The surface this binder covers is a largely helical face of a gammaproteobacterial protein, the tetratrico peptide repeat group 5 domain-containing protein. It mixes exposed aromatic rings with polar side chains, many of them acidic. The binder is a 64-residue minibinder with two helices.

Target sequence: MESILMQAIALREQKQYQASRDTLASLLSNEVFAARAHLHIAWSYDNEGKERRAIEHYLQALSGSLSSDERFDTLFGLASTYRSLGQYHEALEFFEQTLVAYPDALEVQPFYAMCLYNLGRHKEAVSLLLKLLLSTTDKAEIKEYQRAIALYANDLDRTW

Starting binder: MSLEEKRALLARLKKRMRGLIFSNYEVSKARIATGSEELAELEAEINRQMDETLAAVEEVEAQI

Predicted starting complex, target first:
């Protein structure tokens, strides 16, 4: 079963998207592997820009049995694909579910901020990115200003 | 390299692969939407990095 997944990955990298999905189809009747197969099918549809089909398979993967890493990939991919469609409210819901389930996955936060921006919540997006910058930077030049940055990150409309 | 060091490396490579998979389909969607040759080149580079990462995963797994 793992070798079938590796073959499907290789086919997708070669842009043989339908062949990759045909390979994965053999796993859909196997209760242990069906959800993983749906995840890889969804990625293949995303690679083709077929977002609505990708979402169908992300949702089927999410309803099945996934490892913690696979569940993260499914939630994050689902959120990102909704955002690609301009369905920003749905995207935001899945970004928030991802961050609740995986609070240490800092890589989600830039995409969550972009979704907030798409919804017109610009202050929240900038605040989140400034806080992320302060928590992740190792640049002393930025850290020397961190008190000022944190002050304004909490209230971007504040002017003195 | 100890067995624990090899397992830690494997986890890191698999995490790198998942990030590359995400970037790959995000760039593919943008390339399809725009027809950009620059994005096609970026997609090809991401695919090359995925090939390298997969080969590294296979090499480390063979040592465990």
């Amino acid at each position: 079963m793992e070798s079938i997944l590796m073959q499907a990955i290789a086919l997708r990298e070669q842009k043989q998207y339908q062949a990759s999905r045909d390979t994965l189809a053999s796993l859909l009747s196997n209760e242990v592997f069906a959800a993983r197969a749906h995840l890889h099918i969804a990625w293949s549809y995303d690679n083709e820009g077929k977002e609505r089909r990708a979402i169908e398979h992300y949702l089927q993967a999410l309803s099945g049995s996934l490892s913690s890493d696979e569940r993260f990939d499914t939630l994050f991919g689902l959120a990102s694909t909704y955002r690609s469609l301009g369905q920003y409210h749905e995207a935001l819901e899945f970004f928030e579910q991802t961050l609740v389930a995986y609070p240490d996955a800092l890589e989600v936060q830039p995409f969550y901020a972009m979704c907030l921006y798409n919804l017109g919540r610009h202050k929240e997006a900038v605040s989140l990115l400034l806080k992320l910058l302060l928590s992740t930077t190792d640049k002393a030049e930025i850290k020397e200003y961190q008190r000022a940055i944190a002050l304004y990150a909490n209230d971007l409309d504040r002017t003195w | 390299m100890s067995l624990e060091e090899k397992r830690a490396l494997l986890a890191r490579l698999k995490k790198r692969m998942r990030g590359l998979i995400f970037s790959n389909y995000e760039v593919s969607k943008a390339r399809i939407a725009t027809g950009s040759e620059e994005l096609a080149e970026l997609e090809a580079e991401i695919n090359r990095q995925m090939d390298e990462t997969l080969a590294a995963v296979e090499e480390v797994e063979a040592q465990i």

At the outset, the binder's first helix makes most of the contacts. Its Ile21 and Tyr25 rest on the target's Trp43, and its Phe22 lies against Phe76, Ser80 and Phe111. Its Arg18 and Lys29 pair with target aspartates. The second helix meets the target around Met6, Glu13 and Lys15. Both chains have a Lys15 and an Asn47, so watch which is meant.

All structures here are computed, and every verdict on binding is a prediction drawn from a modeled interface, with nothing measured. Each trial mutates the best design so far, the incumbent, and is compared with it.

## Trial 1: K15I and I21V

Does combining K15I with I21V leave binding unchanged? Prediction: no, binding goes down.

The binder's Lys15 only grazes the target's Glu107, and isoleucine finds no lasting partner. Val21 still rests on the target's Trp43, though with one carbon fewer than isoleucine. The binder's Arg18 also shifts its packing from Asp73 to Phe72, and its Glu58 leaves Met6. Either mutation could be responsible. The starting design remains the incumbent.

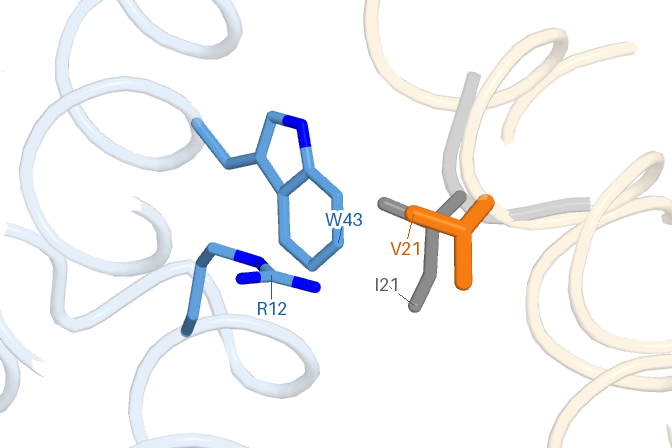
I21V is shown with the target's Arg12 and Trp43, with the old side chain gray, the new one orange and target residues blue. The close-ups each come from a single predicted structure, whose polar contacts are dashed; the text follows the consensus of the predictions, so the two can differ.

## Trial 2: E26T

Is the E26T variant a weaker or stronger partner for the target? Prediction: much weaker, it appears.

The binder's Glu26 forms a hydrogen bond with the target's Ser80. With threonine there, the model cannot place the binder reliably, so there are no new contacts to read. Threonine can form hydrogen bonds too, but it may be too short to make this one. The incumbent stays.

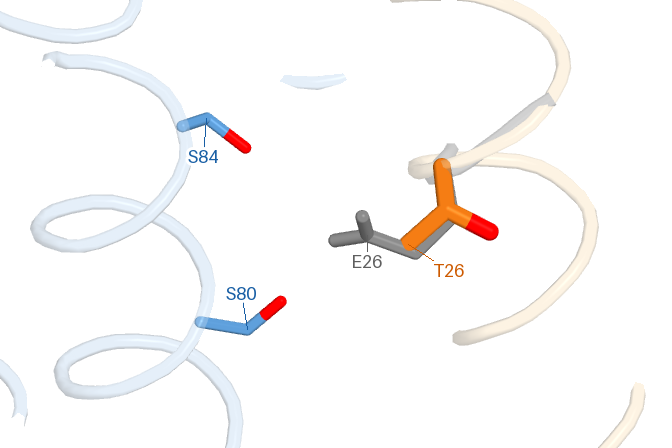
E26T is laid onto the earlier design's pose, beside the target's Ser80 and Ser84.

## Trial 3: N47S

How does the N47S variant stack up against the incumbent on binding? Prediction: ahead of it.

On the second helix, the binder's Asn47 forms a hydrogen bond to the backbone of the target's Glu13. Serine has no consistent contact in this model, and the binder's Glu58 comes off Met6. These losses do not explain the gain, although a smaller side chain might let the helix settle more comfortably. N47S is carried forward.

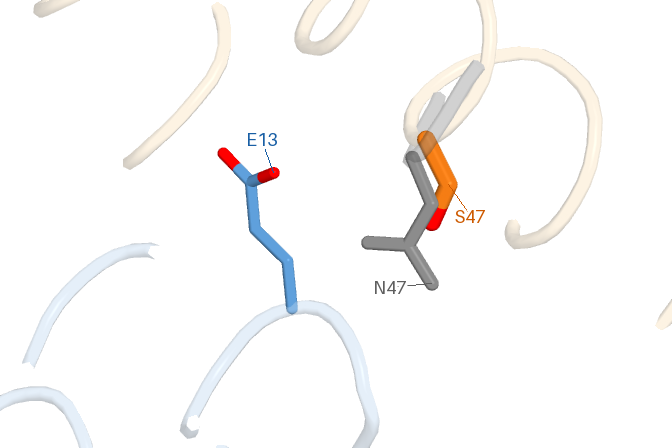
N47S is shown with the target's Glu13.

## Trial 4: F22L and N24A

Is it true that F22L and N24A together would leave binding unaffected? Prediction: no, binding would drop sharply.

The binder's Phe22 lies against the target's Phe76, Ser80 and Phe111, while its Asn24 hydrogen-bonds to the target's Asn47. The variant has no dependable placement. Leucine gives up a broad aromatic face and alanine gives up a polar amide, and either loss could matter. Neither mutation is kept.

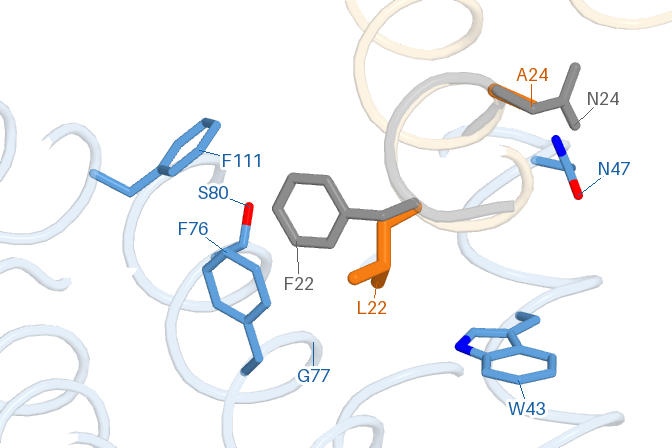
F22L and N24A are laid onto the earlier design's pose, with target residues including Asn47, Phe76, Ser80 and Phe111.

## Trial 5: E26I

Does E26I improve complementarity at the interface? Prediction: no, binding worsens greatly.

Isoleucine has no polar group to replace glutamate's hydrogen bond with the target's Ser80, and the binder's position again becomes uncertain. Together with threonine, this suggests that a compact, branched side chain serves the site poorly. Glu26 stays.

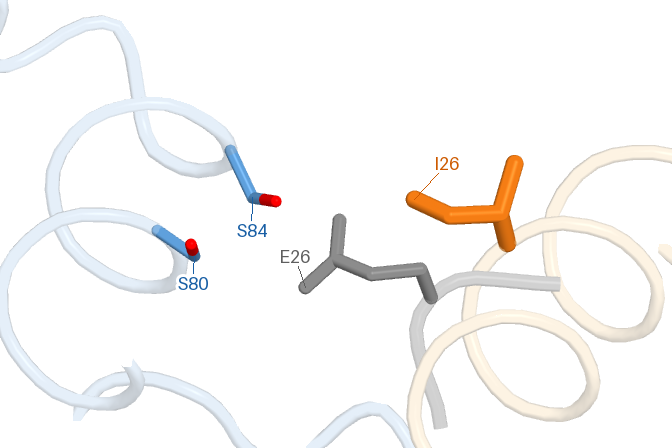
E26I is shown with the target's Ser80 and Ser84.

## Trial 6: Y25T

Would the Y25T variant be a stronger or a weaker candidate for binding? Prediction: far weaker, it seems.

The binder's Tyr25 spans the target's Trp43, Asp46 and Asn47. Threonine still touches Asp46 and gains a hydrogen bond to Asn47, but it misses Trp43. Nearby, the binder's Lys29 loses its packing and salt bridge with Asp46, and its Ser28 shifts its hydrogen bond to the target Asn47's backbone. The large ring probably both covers the tryptophan and steadies its neighbors. Tyr25 is retained.

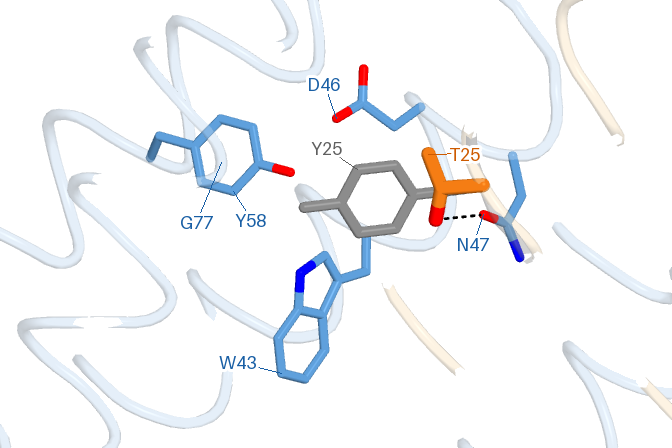
Y25T is shown with target residues including Trp43, Asp46 and Asn47.

## Trial 7: I21L and N24Y

Does pairing I21L with N24Y leave binding unchanged? Prediction: no, binding falls a long way.

In the incumbent, the binder's Ile21 sits on the target's Trp43, and its Asn24 bonds to the target's Asn47. The variant yields no trustworthy arrangement. Tyrosine may crowd a space that suits an amide, but leucine also changes the shape presented to Trp43, and this trial cannot separate the two. Both are dropped.

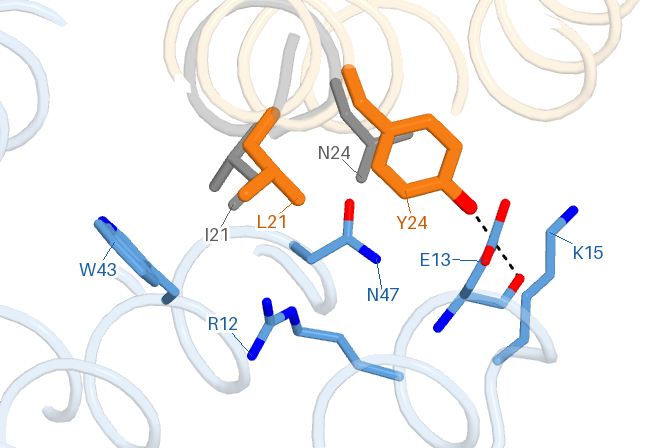
I21L and N24Y are shown with the target's Arg12, Glu13, Lys15, Trp43 and Asn47.

## Trial 8: E26L

Is the E26L variant a weaker or stronger partner for the target? Prediction: considerably weaker, it appears.

Leucine branches farther from the backbone than threonine or isoleucine, yet the binder still finds no settled position. Branching near the backbone is therefore unlikely to be the whole problem. All three substitutes lack the carboxylate that glutamate extends toward the target's Ser80. The incumbent holds.

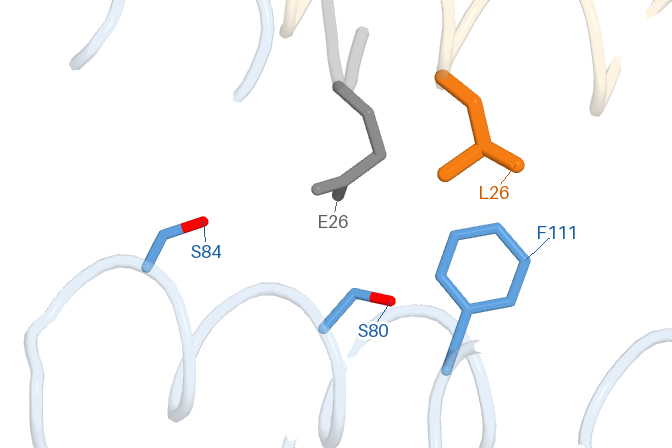
E26L is shown with the target's Ser80, Ser84 and Phe111.

## Trial 9: E43K

How does the E43K variant compare with the incumbent on binding? Prediction: far behind it.

The binder's Glu43, on the second helix, forms a salt bridge with Lys15 in a target loop. After the charge reversal, the model cannot dock the binder with confidence. The likely reason is that an attraction becomes a repulsion between two lysines. Glu43 stays.

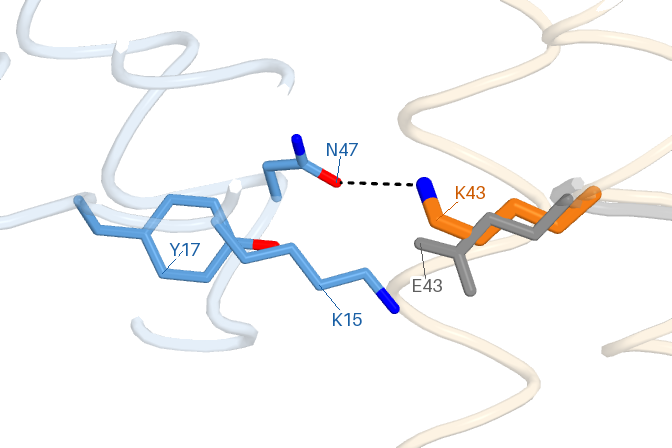
E43K is shown with the target's Lys15, Tyr17 and Asn47.

## Trial 10: R18H and E43D

Is it true that R18H with E43D would leave binding unaffected? Prediction: no, binding would drop.

The binder's Arg18 forms salt bridges with the target's Asp69 and Asp73. Histidine, shorter and usually neutral, touches those residues and hydrogen-bonds to Asp73, but the bridges disappear. The binder's Asp43 preserves the pairing with the target's Lys15. Elsewhere, the binder's Ser28 rearranges its hydrogen bonds, and its Lys29 stops packing against Asp46 and Glu51. Losing arginine's charge is a plausible cause, though E43D may contribute. Neither is adopted.

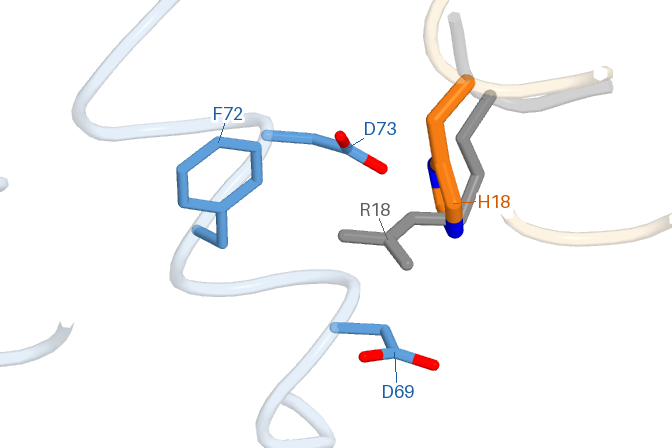
R18H is shown with the target's Asp69, Phe72 and Asp73.

## Trial 11: I21L

Does I21L alone improve complementarity at the interface? Prediction: no, binding worsens.

Leucine rests on the target's Trp43 just as isoleucine does, so the contacts offer no explanation. The two are isomers, which points to shape as the difference. The decline is milder than in trial 7, suggesting that N24Y adds a cost of its own in that pair. Ile21 remains.

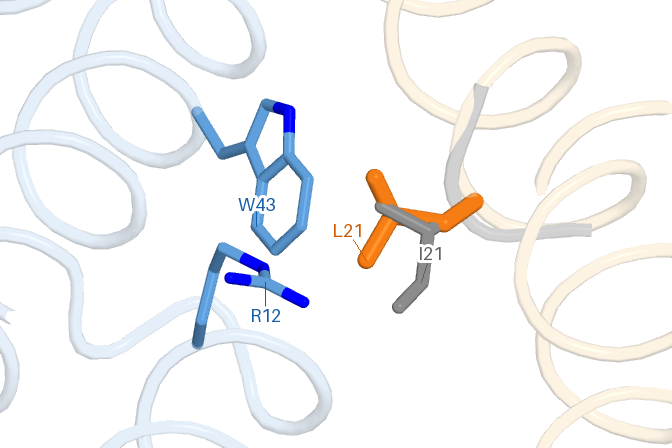
I21L is shown with the target's Arg12 and Trp43.

## Trial 12: S28D and M50L

Would a variant with S28D and M50L be a stronger or a weaker candidate for binding? Prediction: stronger, it seems.

Like serine before it, the binder's Asp28 touches and hydrogen-bonds to the target's Asn47. Its Leu50 takes over methionine's place against the target's Glu13. The partners are unchanged, so the reason is not evident. A carboxylate might accept a firmer hydrogen bond, or the less flexible leucine might fit better. Both mutations enter the incumbent.

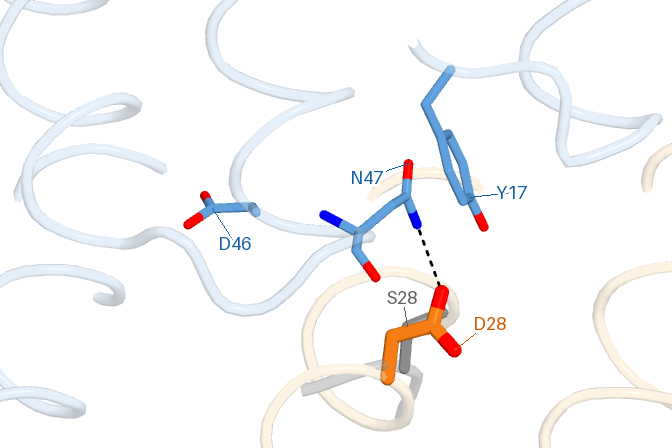
S28D is shown with the target's Tyr17, Asp46 and Asn47.

## Trial 13: N24Q

Does N24Q leave binding unchanged? Prediction: no, binding goes up.

Glutamine carries the same amide as asparagine on a chain one carbon longer. The binder's residue 24 switches its hydrogen bond from the target's Asn47 to Glu13. The binder's Asp51 now also lies against Glu13, despite their like charges, while its Lys29 loses the salt bridge to Asp46. The extra reach seems to give the amide a better partner. N24Q is carried forward.

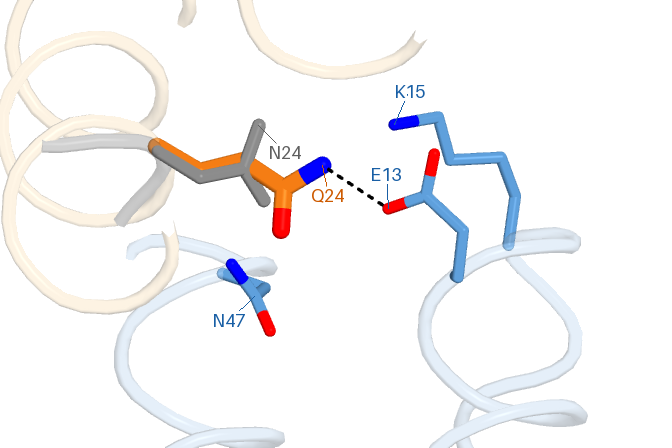
N24Q is shown with the target's Glu13, Lys15 and Asn47.

## Trial 14: K29R

Is the K29R variant a weaker or stronger partner for the target? Prediction: apparently neither.

The binder's Lys29 lies against the target's Asp46, Glu51 and Ser84, with hydrogen bonds to Thr81 and Ser84. Arginine keeps that packing, restores the Asp46 salt bridge, and bonds to Ser80 and Thr81. However, the binder's Ser47 loses a hydrogen bond that it makes in the incumbent to the target's Lys15, and its Asp51 leaves Glu13. Gains and losses may cancel. Lys29 stays.

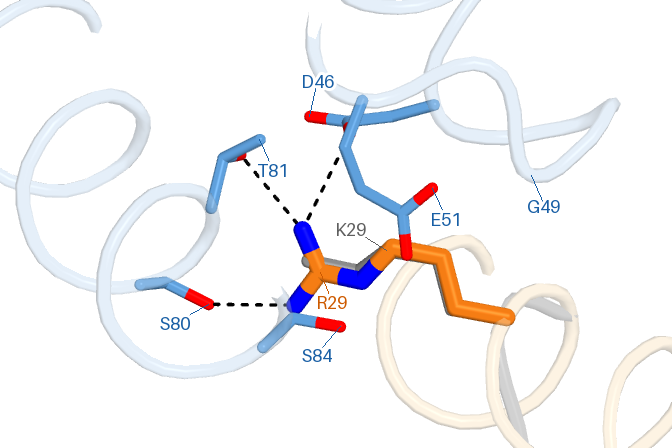
K29R is shown with target residues including Asp46, Glu51, Ser80, Thr81 and Ser84.

## Trial 15: E26D

How does the E26D variant measure up to the incumbent on binding? Prediction: a long way behind it.

Aspartate keeps glutamate's charge but is one carbon shorter, and even this leaves the binder without a reliable placement. Charge alone does not seem to suffice. Taken together, the substitutions at position 26 suggest that a polar tip must reach far enough to meet the target's Ser80. Glu26 is retained.

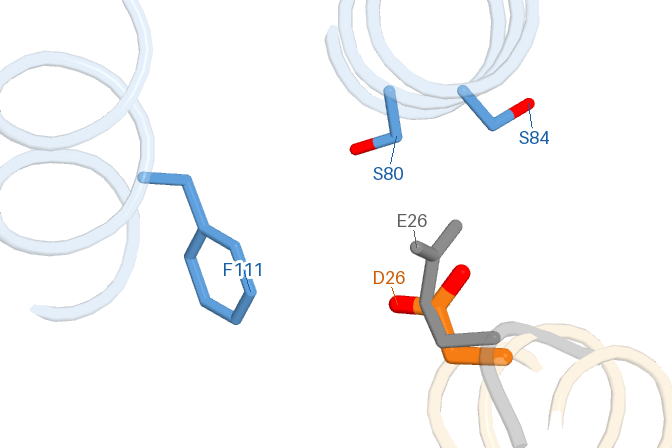
E26D is shown with the target's Ser80, Ser84 and Phe111.

## Trial 16: K15M

Is it true that K15M would leave binding unaffected? Prediction: no, binding would decline.

Methionine loses the faint contact between the binder's Lys15 and the target's Glu107, and the binder's Asp51 comes away from Glu13. Opposite charges attract even without close contact, so the lysine may contribute more than it appears to. That would also fit the result with K15I in trial 1, although I21V accompanies it there. The incumbent stands.

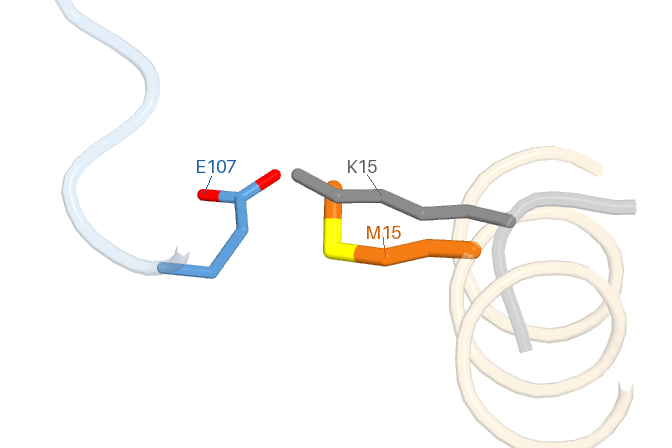
K15M is shown with the target's Glu107.

## Trial 17: Q24R

Does Q24R improve complementarity at the interface? Prediction: no, binding worsens severely.

The binder's Gln24 bonds to the target's Glu13, which might seem a natural partner for arginine. Yet the model finds no convincing position for the variant. Arginine may be too bulky, or its charge may conflict with the target's nearby Lys15. Gln24 stays.

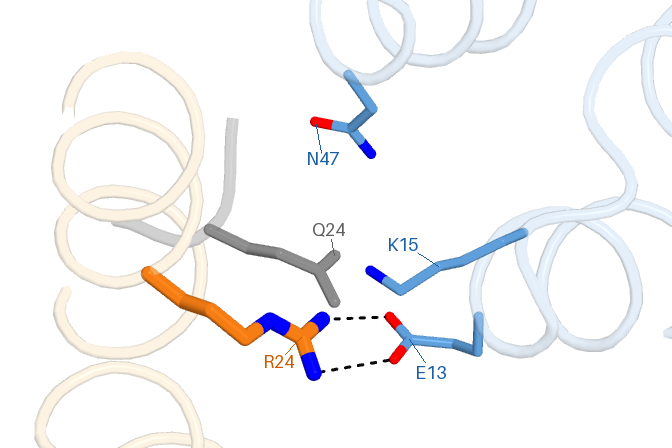
Q24R is shown with the target's Glu13, Lys15 and Asn47.

## Trial 18: D28G

Would the D28G variant be a stronger or a weaker candidate for binding? Prediction: much weaker, it seems.

Glycine gives up the packing and hydrogen bond between the binder's Asp28 and the target's Asn47. The binder's Lys29 regains its Asp46 salt bridge but loses Thr81, while its Ser47 and Asp51 disengage from the target's Lys15 and Glu13. Glycine's flexibility may also destabilize the helix. The mutation is discarded.

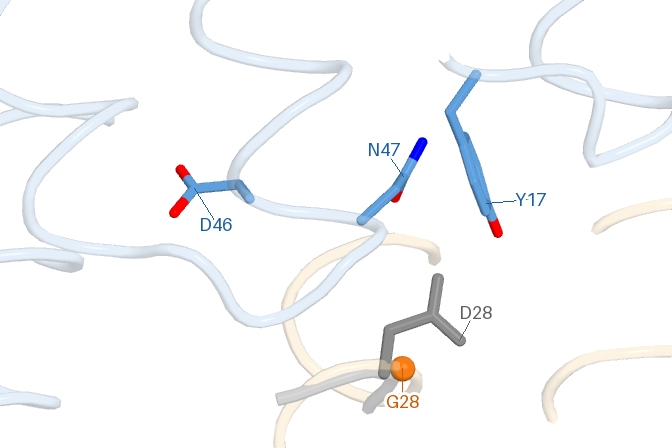
D28G is shown with the target's Tyr17, Asp46 and Asn47.

## Trial 19: D28S

Does D28S leave binding unchanged? Prediction: no, binding goes down.

The restored serine touches the target's Asn47 but no longer hydrogen-bonds to it. The binder's Tyr25 gains a backbone hydrogen bond to that residue and its Lys29 bridges to Asp46, while its Ser47 loses the target's Lys15. Because Leu50 remains, this reversal shows that aspartate is favored in its own right here, and suggests that it contributes to the gain in trial 12. Asp28 stays.

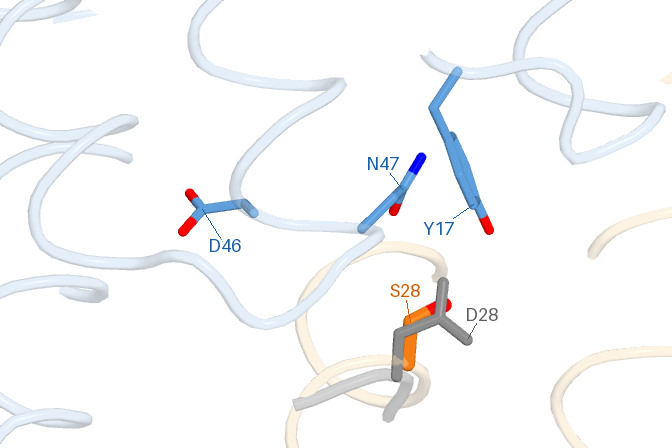
D28S is shown with the target's Tyr17, Asp46 and Asn47.

## What the target wants

The best design is the one from trial 13, carrying N24Q, S28D, N47S and M50L. Its interface is modeled with confidence, and it is predicted to bind far better than the starting design.

Final binder: MSLEEKRALLARLKKRMRGLIFSQYEVDKARIATGSEELAELEAEISRQLDETLAAVEEVEAQI

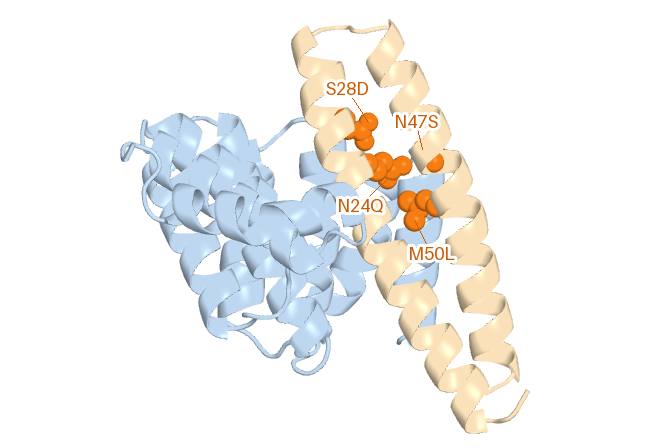
The final complex is shown with the target pale blue, the binder pale orange and the side chains that differ from the start as orange spheres.

The predictions favor a first helix that covers the target's aromatic residues, with Ile21 and the large ring of Tyr25 on Trp43. The binder's Phe22 lies against Phe76 and Phe111, although it is never tested alone.

Around that core, they favor polar side chains of the appropriate length: Glu26 for the target's Ser80, Gln24 for its Glu13, and Asp28 for its Asn47. Charges should complement the target, with lysine at binder position 15 near Glu107, probably arginine at 18 for Asp69 and Asp73, and either lysine or arginine at 29 beside Asp46 and Glu51. On the second helix, the models favor an acid at 43 facing the target's Lys15 and serine over asparagine at 47. Leu50 is compatible, but its separate value is unknown.

The predictions argue most strongly against shortening Glu26 or making it hydrophobic, shrinking Tyr25, reversing the charge at binder position 43, and placing arginine at 24 or glycine at 28.